# Nanobody swaps against ribosomal silencing factor RsfS

The target is ribosomal silencing factor RsfS from the Terrabacteria group.

Target sequence: MSATSQAIQTARIAAQAANSKIGHDIVAFDVSQQLAIADVFLIVSGNSEPQVGAIVDEIVAKIIEKEDARPIRREGEREQRWVLLDYGDVVVHVQHQEDRALYNLERLWKDCPQIDLQLN

Starting nanobody, numbered sequentially along the chain: DVQLVESGGGLVQAGGSLRLSCAASGFTFRTLADYWGRQAPGKGREWVSDINASSGDTYYASSVKGRFTISRDNAKNTLYLQMNNLKPEDTALYYCVKLLMSATGAIYPVWGQGTQVTVSS

The predicted pose of the binder on its target:
């Protein structure tokens, strides 16, 4: 079983939004074989707390604009160092680069296929 | 609701050993990974070691590799850090972090309060 085209589309919208706010190390994994509900695990880094906040705001805005969807759950926004945006089939983690390095979430999904986010 | 409590810190002379424990209670969610981090006074947080809950694979910062060993006892819900050949540079507040996955697939950290390790020269 693989990630749905809808989940991939949502992840690409989020990734492009993050990229437009100079997010970096933007990667996504097809986790549908590992998780019951989530299909895509997207990770984004920002250079500072304000930039993490800006990335999060842009992701939310663009997914509203293009899909009329809002996160089911949002966590971590007070500190703006590690923010979770849960869209059900897509889970987005926006991390300050220090936390990205500390937790290395990519290792959790080393055996999962990467999703082509179509960023240029 | 998950709680993490570290113990085993203290004052030790350089070259000595300590074993830290991190006891987990109250959780019903799947653990993905466990971490040890540390923070020296006036410095940022530093990753020390982690262990993948599924594979058991372990990873270490270059500054501690060969001296520290991370392990888990699943029956006791306890994470350990065996620290050997301690150096004054290892002086820090050591804390554990558990990365959990909720029933809906959300992934989030839980932090312990930390235990102080002081290595005298």
């Amino acid at each position: 079983m693989s990630a749905t085209s809808q989940a991939i589309q949502t992840a690409r919208i989020a990734a492009q939004a993050a990229n437009s706010k100079i997010g970096h190390d933007i990667v996504a994994f097809d986790v549908s074989q590992q998780l019951a509900i989530a299909d895509v695990f997207l990770i984004v880094s920002g250079n500072s707390e304000p930039q993490v906040g800006a990335i999060v705001d842009e992701i939310v805005a663009k997914i509203i604009e293009k899909e009329d969807a809002r996160p089911i759950r949002r966590e971590g926004e007070r500190e703006q160092r590690w923010v979770l945006l849960d869209y059900g089939d897509v889970v987005v983690h926006v991390q300050h680069q220090e936390d990205r390095a500390l937790y290395n979430l990519e290792r959790l999904w080393k055996d999962c296929p990467q999703i082509d986010l179509q960023l240029n | 609701d998950v709680q993490l409590v570290e113990s085993g810190g203290g004052l030790v002379q350089a070259g000595g050993s300590l074993r830290l424990s991190c006891a987990a209670s109250g959780f019903t969610f799947r653990t993905l990974a466990d971490y040890w981090g540390r923070q020296a006074p006036g410095k940022g947080r530093e990753w020390v070691s982690d262990i993948n809950a599924s594979s058991g694979d372990t990873y270490y910062a270059s500054s501690v590799k060969g001296r520290f060993t991370i392990s888990r006892d699943n029956a006791k819900n306890t994470l350990y850090l065996q620290m050997n050949n301690l150096k004054p540079e290892d002086t820090a507040l050591y804390y554990c972090v558990k990365l959990l996955m909720s029933a809906t697939g959300a992934i989030y950290p839980v932090w312990g309060q930390g235990t102080q390790v002081t290595v005298s020269s």

All structures and binding effects here are a prediction model's estimates, presumably sensible but not measured.

## Step 1: A106L

Problem: What does leucine do in place of this CDR3 alanine?

Solution: Predicted affinity hardly moves, so the starting design remains the current lead. Alanine rests against target L84, and leucine also reaches R73 and E75 without evident benefit.

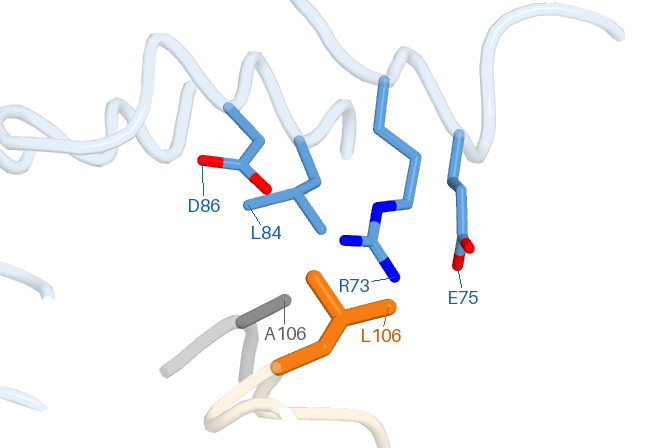
A106L (old side chain gray, new orange) with target R73, E75, L84 and D86 (blue). Only one of the repeated predictions is pictured each time, with dashes for its possible hydrogen bonds; the text follows the consensus of the predictions, so the two can differ.

## Step 2: Y35A

Problem: How does trimming a CDR1 tyrosine to alanine fare?

Solution: The design ranks lower. Y35 lies against target Y103 and hydrogen-bonds to its backbone. Alanine probably forfeits both interactions, though its pose is uncertain.

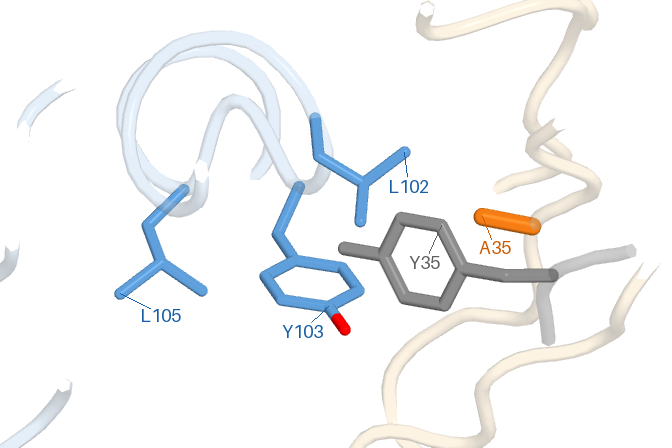
Y35A with target L102, Y103 and L105.

## Step 3: Y35G

Problem: What about glycine at the same position?

Solution: Predicted affinity falls. The complex cannot be modelled reliably, but both replacements suggest that the tyrosine's hold on target Y103 matters.

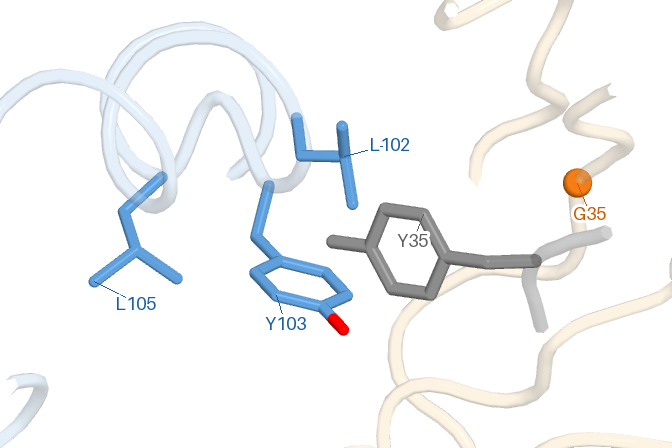
Y35G with target L102, Y103 and L105.

## Step 4: D50G

Problem: What happens when a CDR2 aspartate becomes glycine?

Solution: The calculation disfavors it. D50 forms a salt bridge with target R107. No dependable pose emerges with glycine, but the missing negative charge is a likely cause.

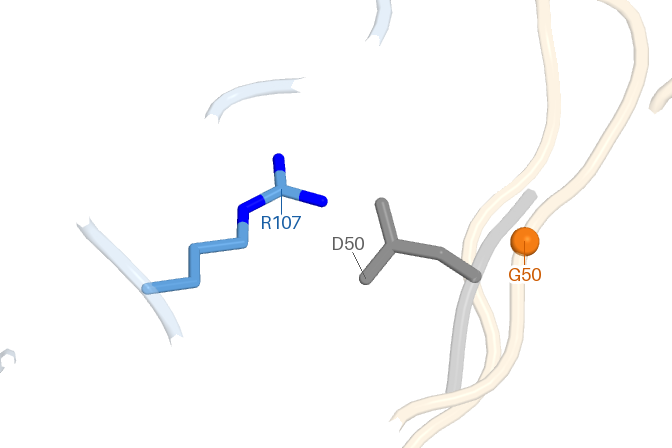
D50G with target R107.

## Step 5: A106Y

Problem: How does an aromatic ring fare at position 106?

Solution: It is predicted to be tolerated, ranking about level, and is not kept. Tyrosine retains alanine's contact with target L84 and adds R73. As with leucine, touching more of the target brings no clear gain.

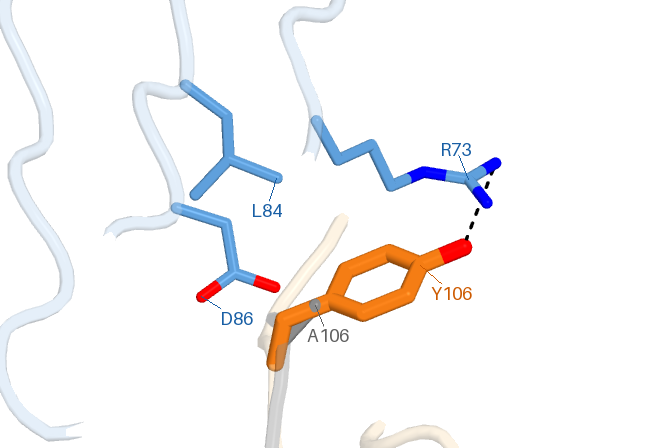
A106Y with target R73, L84 and D86.

## Step 6: L32F/D50W

Problem: What follows from placing aromatics in CDR1 and CDR2 together?

Solution: The pair ranks far lower. L32 normally meets target L108, while D50 pairs with target R107. Lost charge and added bulk could both hurt, but the new pose is unresolved and neither swap is tested alone.

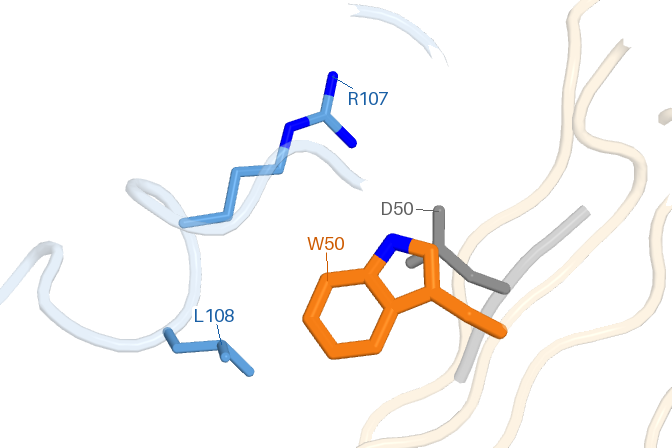
D50W with target R107 and L108.

## Step 7: L99Q

Problem: What if a CDR3 leucine becomes glutamine?

Solution: Predicted affinity falls sharply. L99 sits against target W82, whose broad ring plausibly prefers a hydrocarbon neighbour to a polar amide. The variant yields no trustworthy structure to check this.

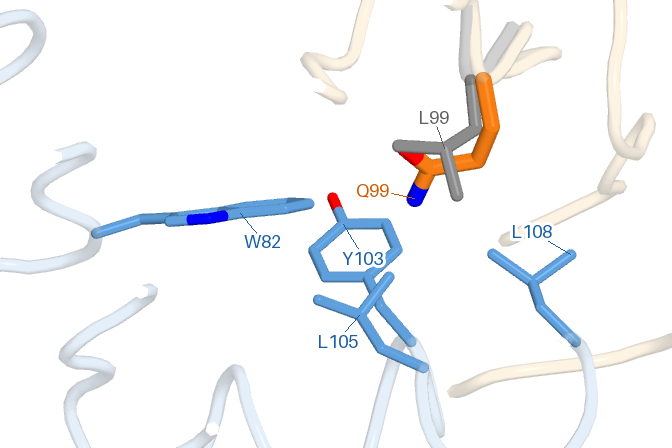
L99Q with target W82, Y103, L105 and L108.

## Step 8: N52Q

Problem: What does lengthening a CDR2 amide by one carbon do?

Solution: The swap is expected to enhance affinity and joins the current lead. Asparagine only grazes target L108, whereas glutamine settles against target R107, probably thanks to its longer reach. In the framework, W47 also gains contact with target R107, and W111 hydrogen-bonds to target Y103.

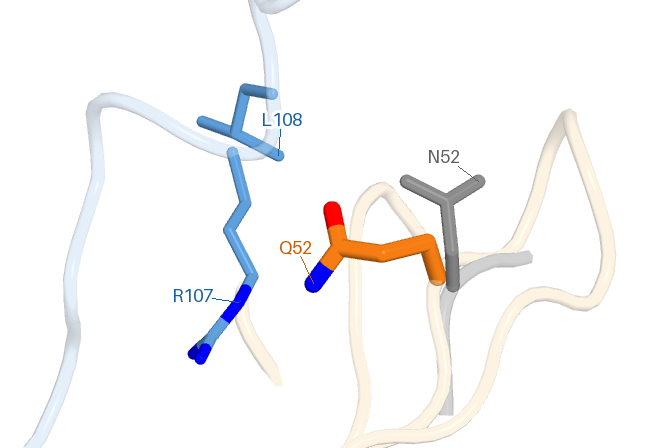
N52Q with target R107 and L108.

## Step 9: D34F/G105L

Problem: How do paired hydrophobic swaps in CDR1 and CDR3 fare?

Solution: The design ranks higher and becomes the current lead. Position 34 makes no lasting target contact before or after. Unlike glycine, the binder's new L105 nestles against target L35 and I37, a hydrophobic loop patch. That may explain the gain, but neither swap is isolated. Meanwhile, binder R45 loses its salt bridge to target D99 and its proximity to like-charged R81, and binder V97 loosens from target Y103.

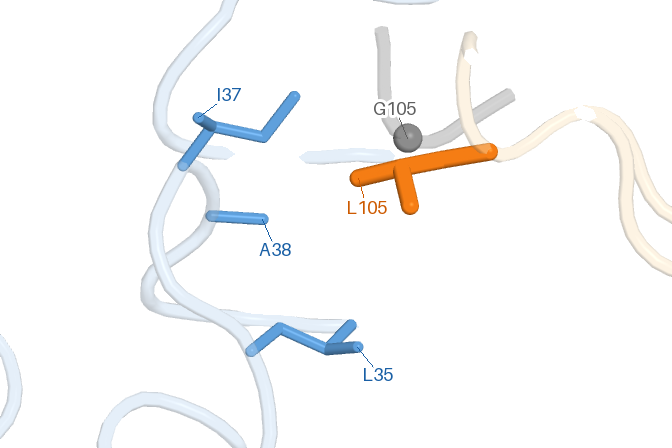
G105L with target L35, I37 and A38.

## Step 10: L32Y

Problem: What happens when tyrosine replaces this CDR1 leucine?

Solution: The swap is expected to reduce affinity. L32 contacts target L108, but tyrosine finds no stable partner. Binder L99 also leaves target W82, while binder L105 trades target I37 for F41, V91 and a backbone hydrogen bond to H93. The losses apparently outweigh the gains.

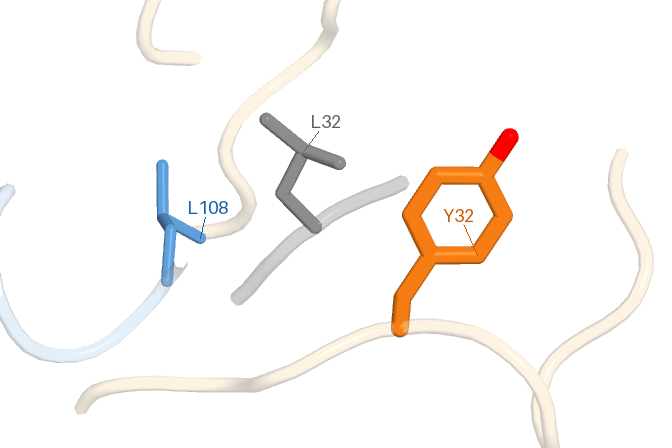
L32Y with target L108.

## Step 11: Y59E

Problem: How does an acid fare in place of this CDR2 tyrosine?

Solution: It ranks lower. Both residues lie against target R107, so the contacts leave the result unexplained. Perhaps the flat ring suits arginine better than a glutamate that forms no salt bridge.

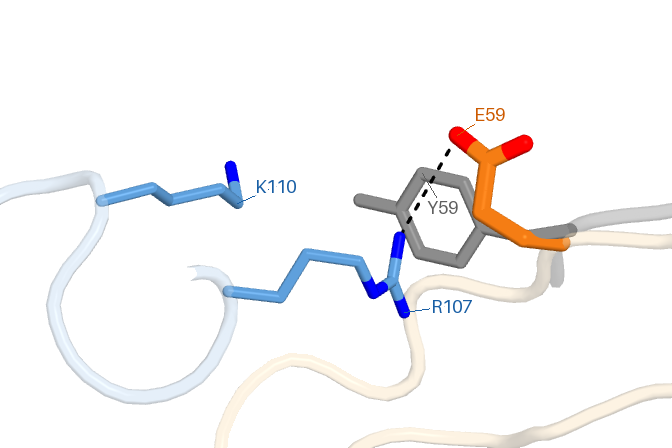
Y59E with target R107 and K110.

## Step 12: Q52N

Problem: What does restoring asparagine at position 52 do?

Solution: Predicted affinity falls, so glutamine stays. Close packing against target R107 gives way to glancing contact with R107 and L108, supporting the idea that reach matters.

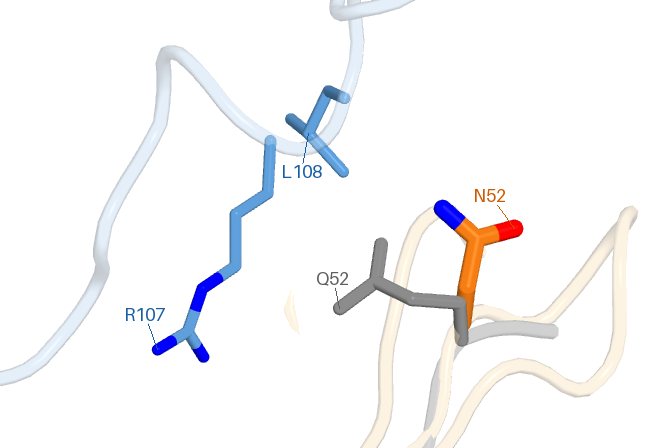
Q52N with target R107 and L108.

## Step 13: P109N

Problem: What if the CDR3 proline becomes asparagine?

Solution: This is predicted to be severely damaging. P109 tucks against target W82 and Y103. A flexible, polar residue may suit those rings poorly, though the variant cannot be placed with confidence.

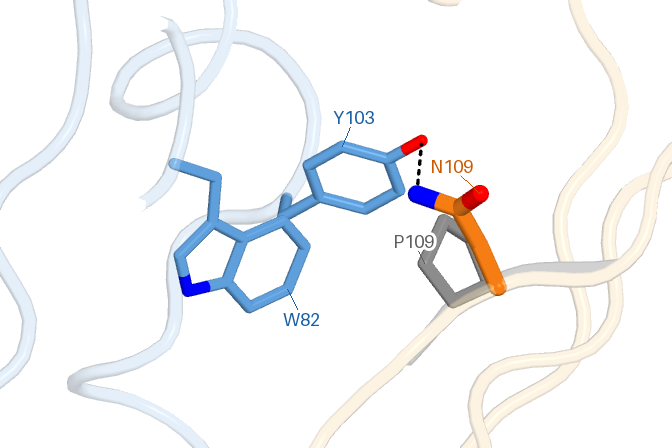
P109N with target W82 and Y103.

## Step 14: V97I

Problem: What does an extra carbon at the base of CDR3 do?

Solution: The calculation favors it, and it enters the current lead. Both residues merely brush target Y103, so direct contact offers no explanation. The effect may be indirect: binder R45 regains its salt bridge with target D99, although it again nears R81.

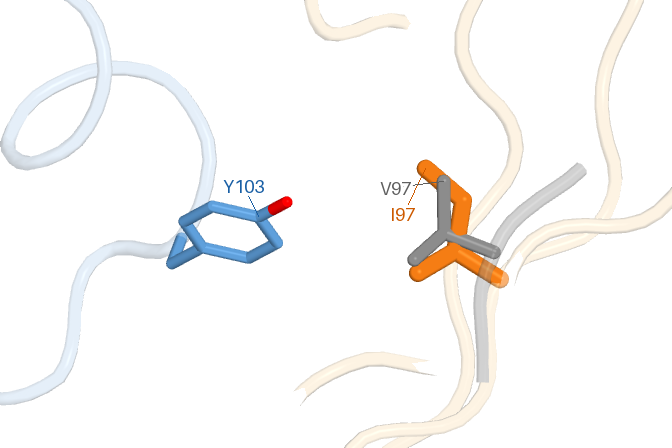
V97I with target Y103.

## Step 15: P109V

Problem: How does nonpolar valine fare at position 109?

Solution: The design ranks far lower. Valine keeps proline's contacts with target W82 and Y103, though binder Q52 loses its packing against target R107. Taken with P109N, this suggests that proline's shape or backbone restraint matters beyond hydrophobicity.

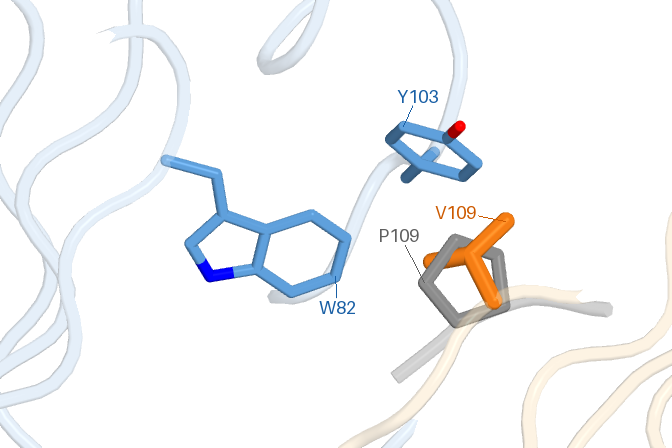
P109V with target W82 and Y103.

## Step 16: A33R/A106Y

Problem: What comes of enlarging alanines in both CDR1 and CDR3?

Solution: The pair is disfavored by the calculation. A33 skims target L108, whereas arginine presses on R107 and L108 and hydrogen-bonds to the backbones of Y103 and N104. Binder Y106 firms up alanine's faint contacts with target E75 and L84. However, R33 brings positive charge beside target R107, which loses its packing with binder W47 and Q52. Since A106Y was neutral in the starting design, arginine is the likelier cause, though it is not tested alone.

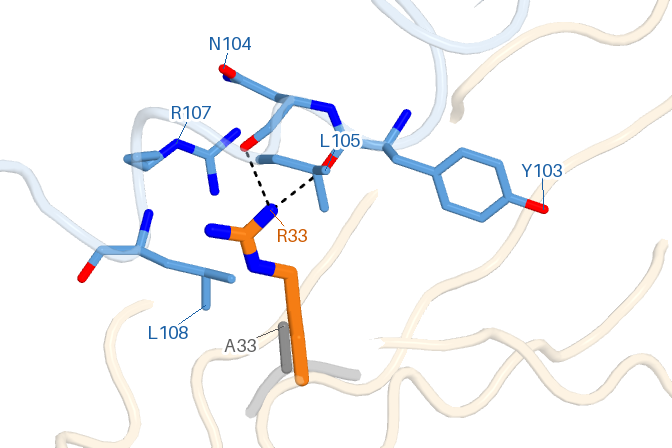
A33R with target Y103, N104, L105, R107 and L108.

## The final design: D34F/N52Q/V97I/G105L

The best design carries the swaps from steps 8, 9 and 14. It ranks far higher than the start, and its interface is confidently predicted.

Final sequence: DVQLVESGGGLVQAGGSLRLSCAASGFTFRTLAFYWGRQAPGKGREWVSDIQASSGDTYYASSVKGRFTISRDNAKNTLYLQMNNLKPEDTALYYCIKLLMSATLAIYPVWGQGTQVTVSS

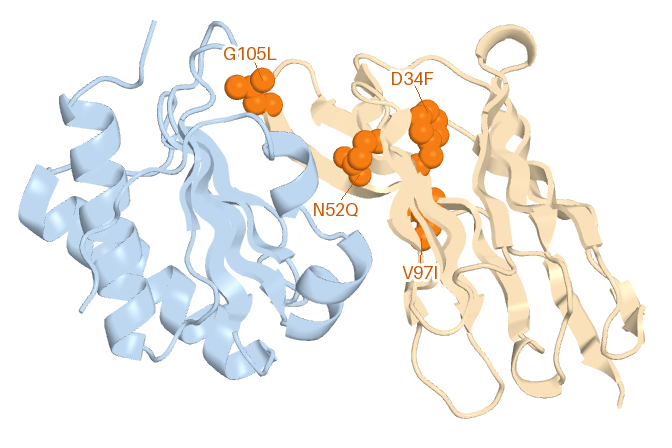
The final complex, with the target pale blue, the binder pale orange and side chains that differ from the start as orange spheres.

## What does RsfS want from a binder?

The predictions favor covering target W82 and Y103 with the binder's hydrogen-bonding Y35, nonpolar L99 and rigid P109. Around target R107, they favor an acid at binder position 50, glutamine's longer amide at 52 and tyrosine at 59. Leucine at 32 suits target L108, and isoleucine is preferred to valine at 97. Leucine at 105, facing target L35, I37 and A38, is favored together with phenylalanine at 34.

The calculations argue against stripping the binder's side chains at 35 or 50, making 99 polar, replacing P109 or putting an aromatic at 32, and probably against adding positive charge beside target R107. Extra bulk at binder position 106 adds contacts without a predicted gain in affinity.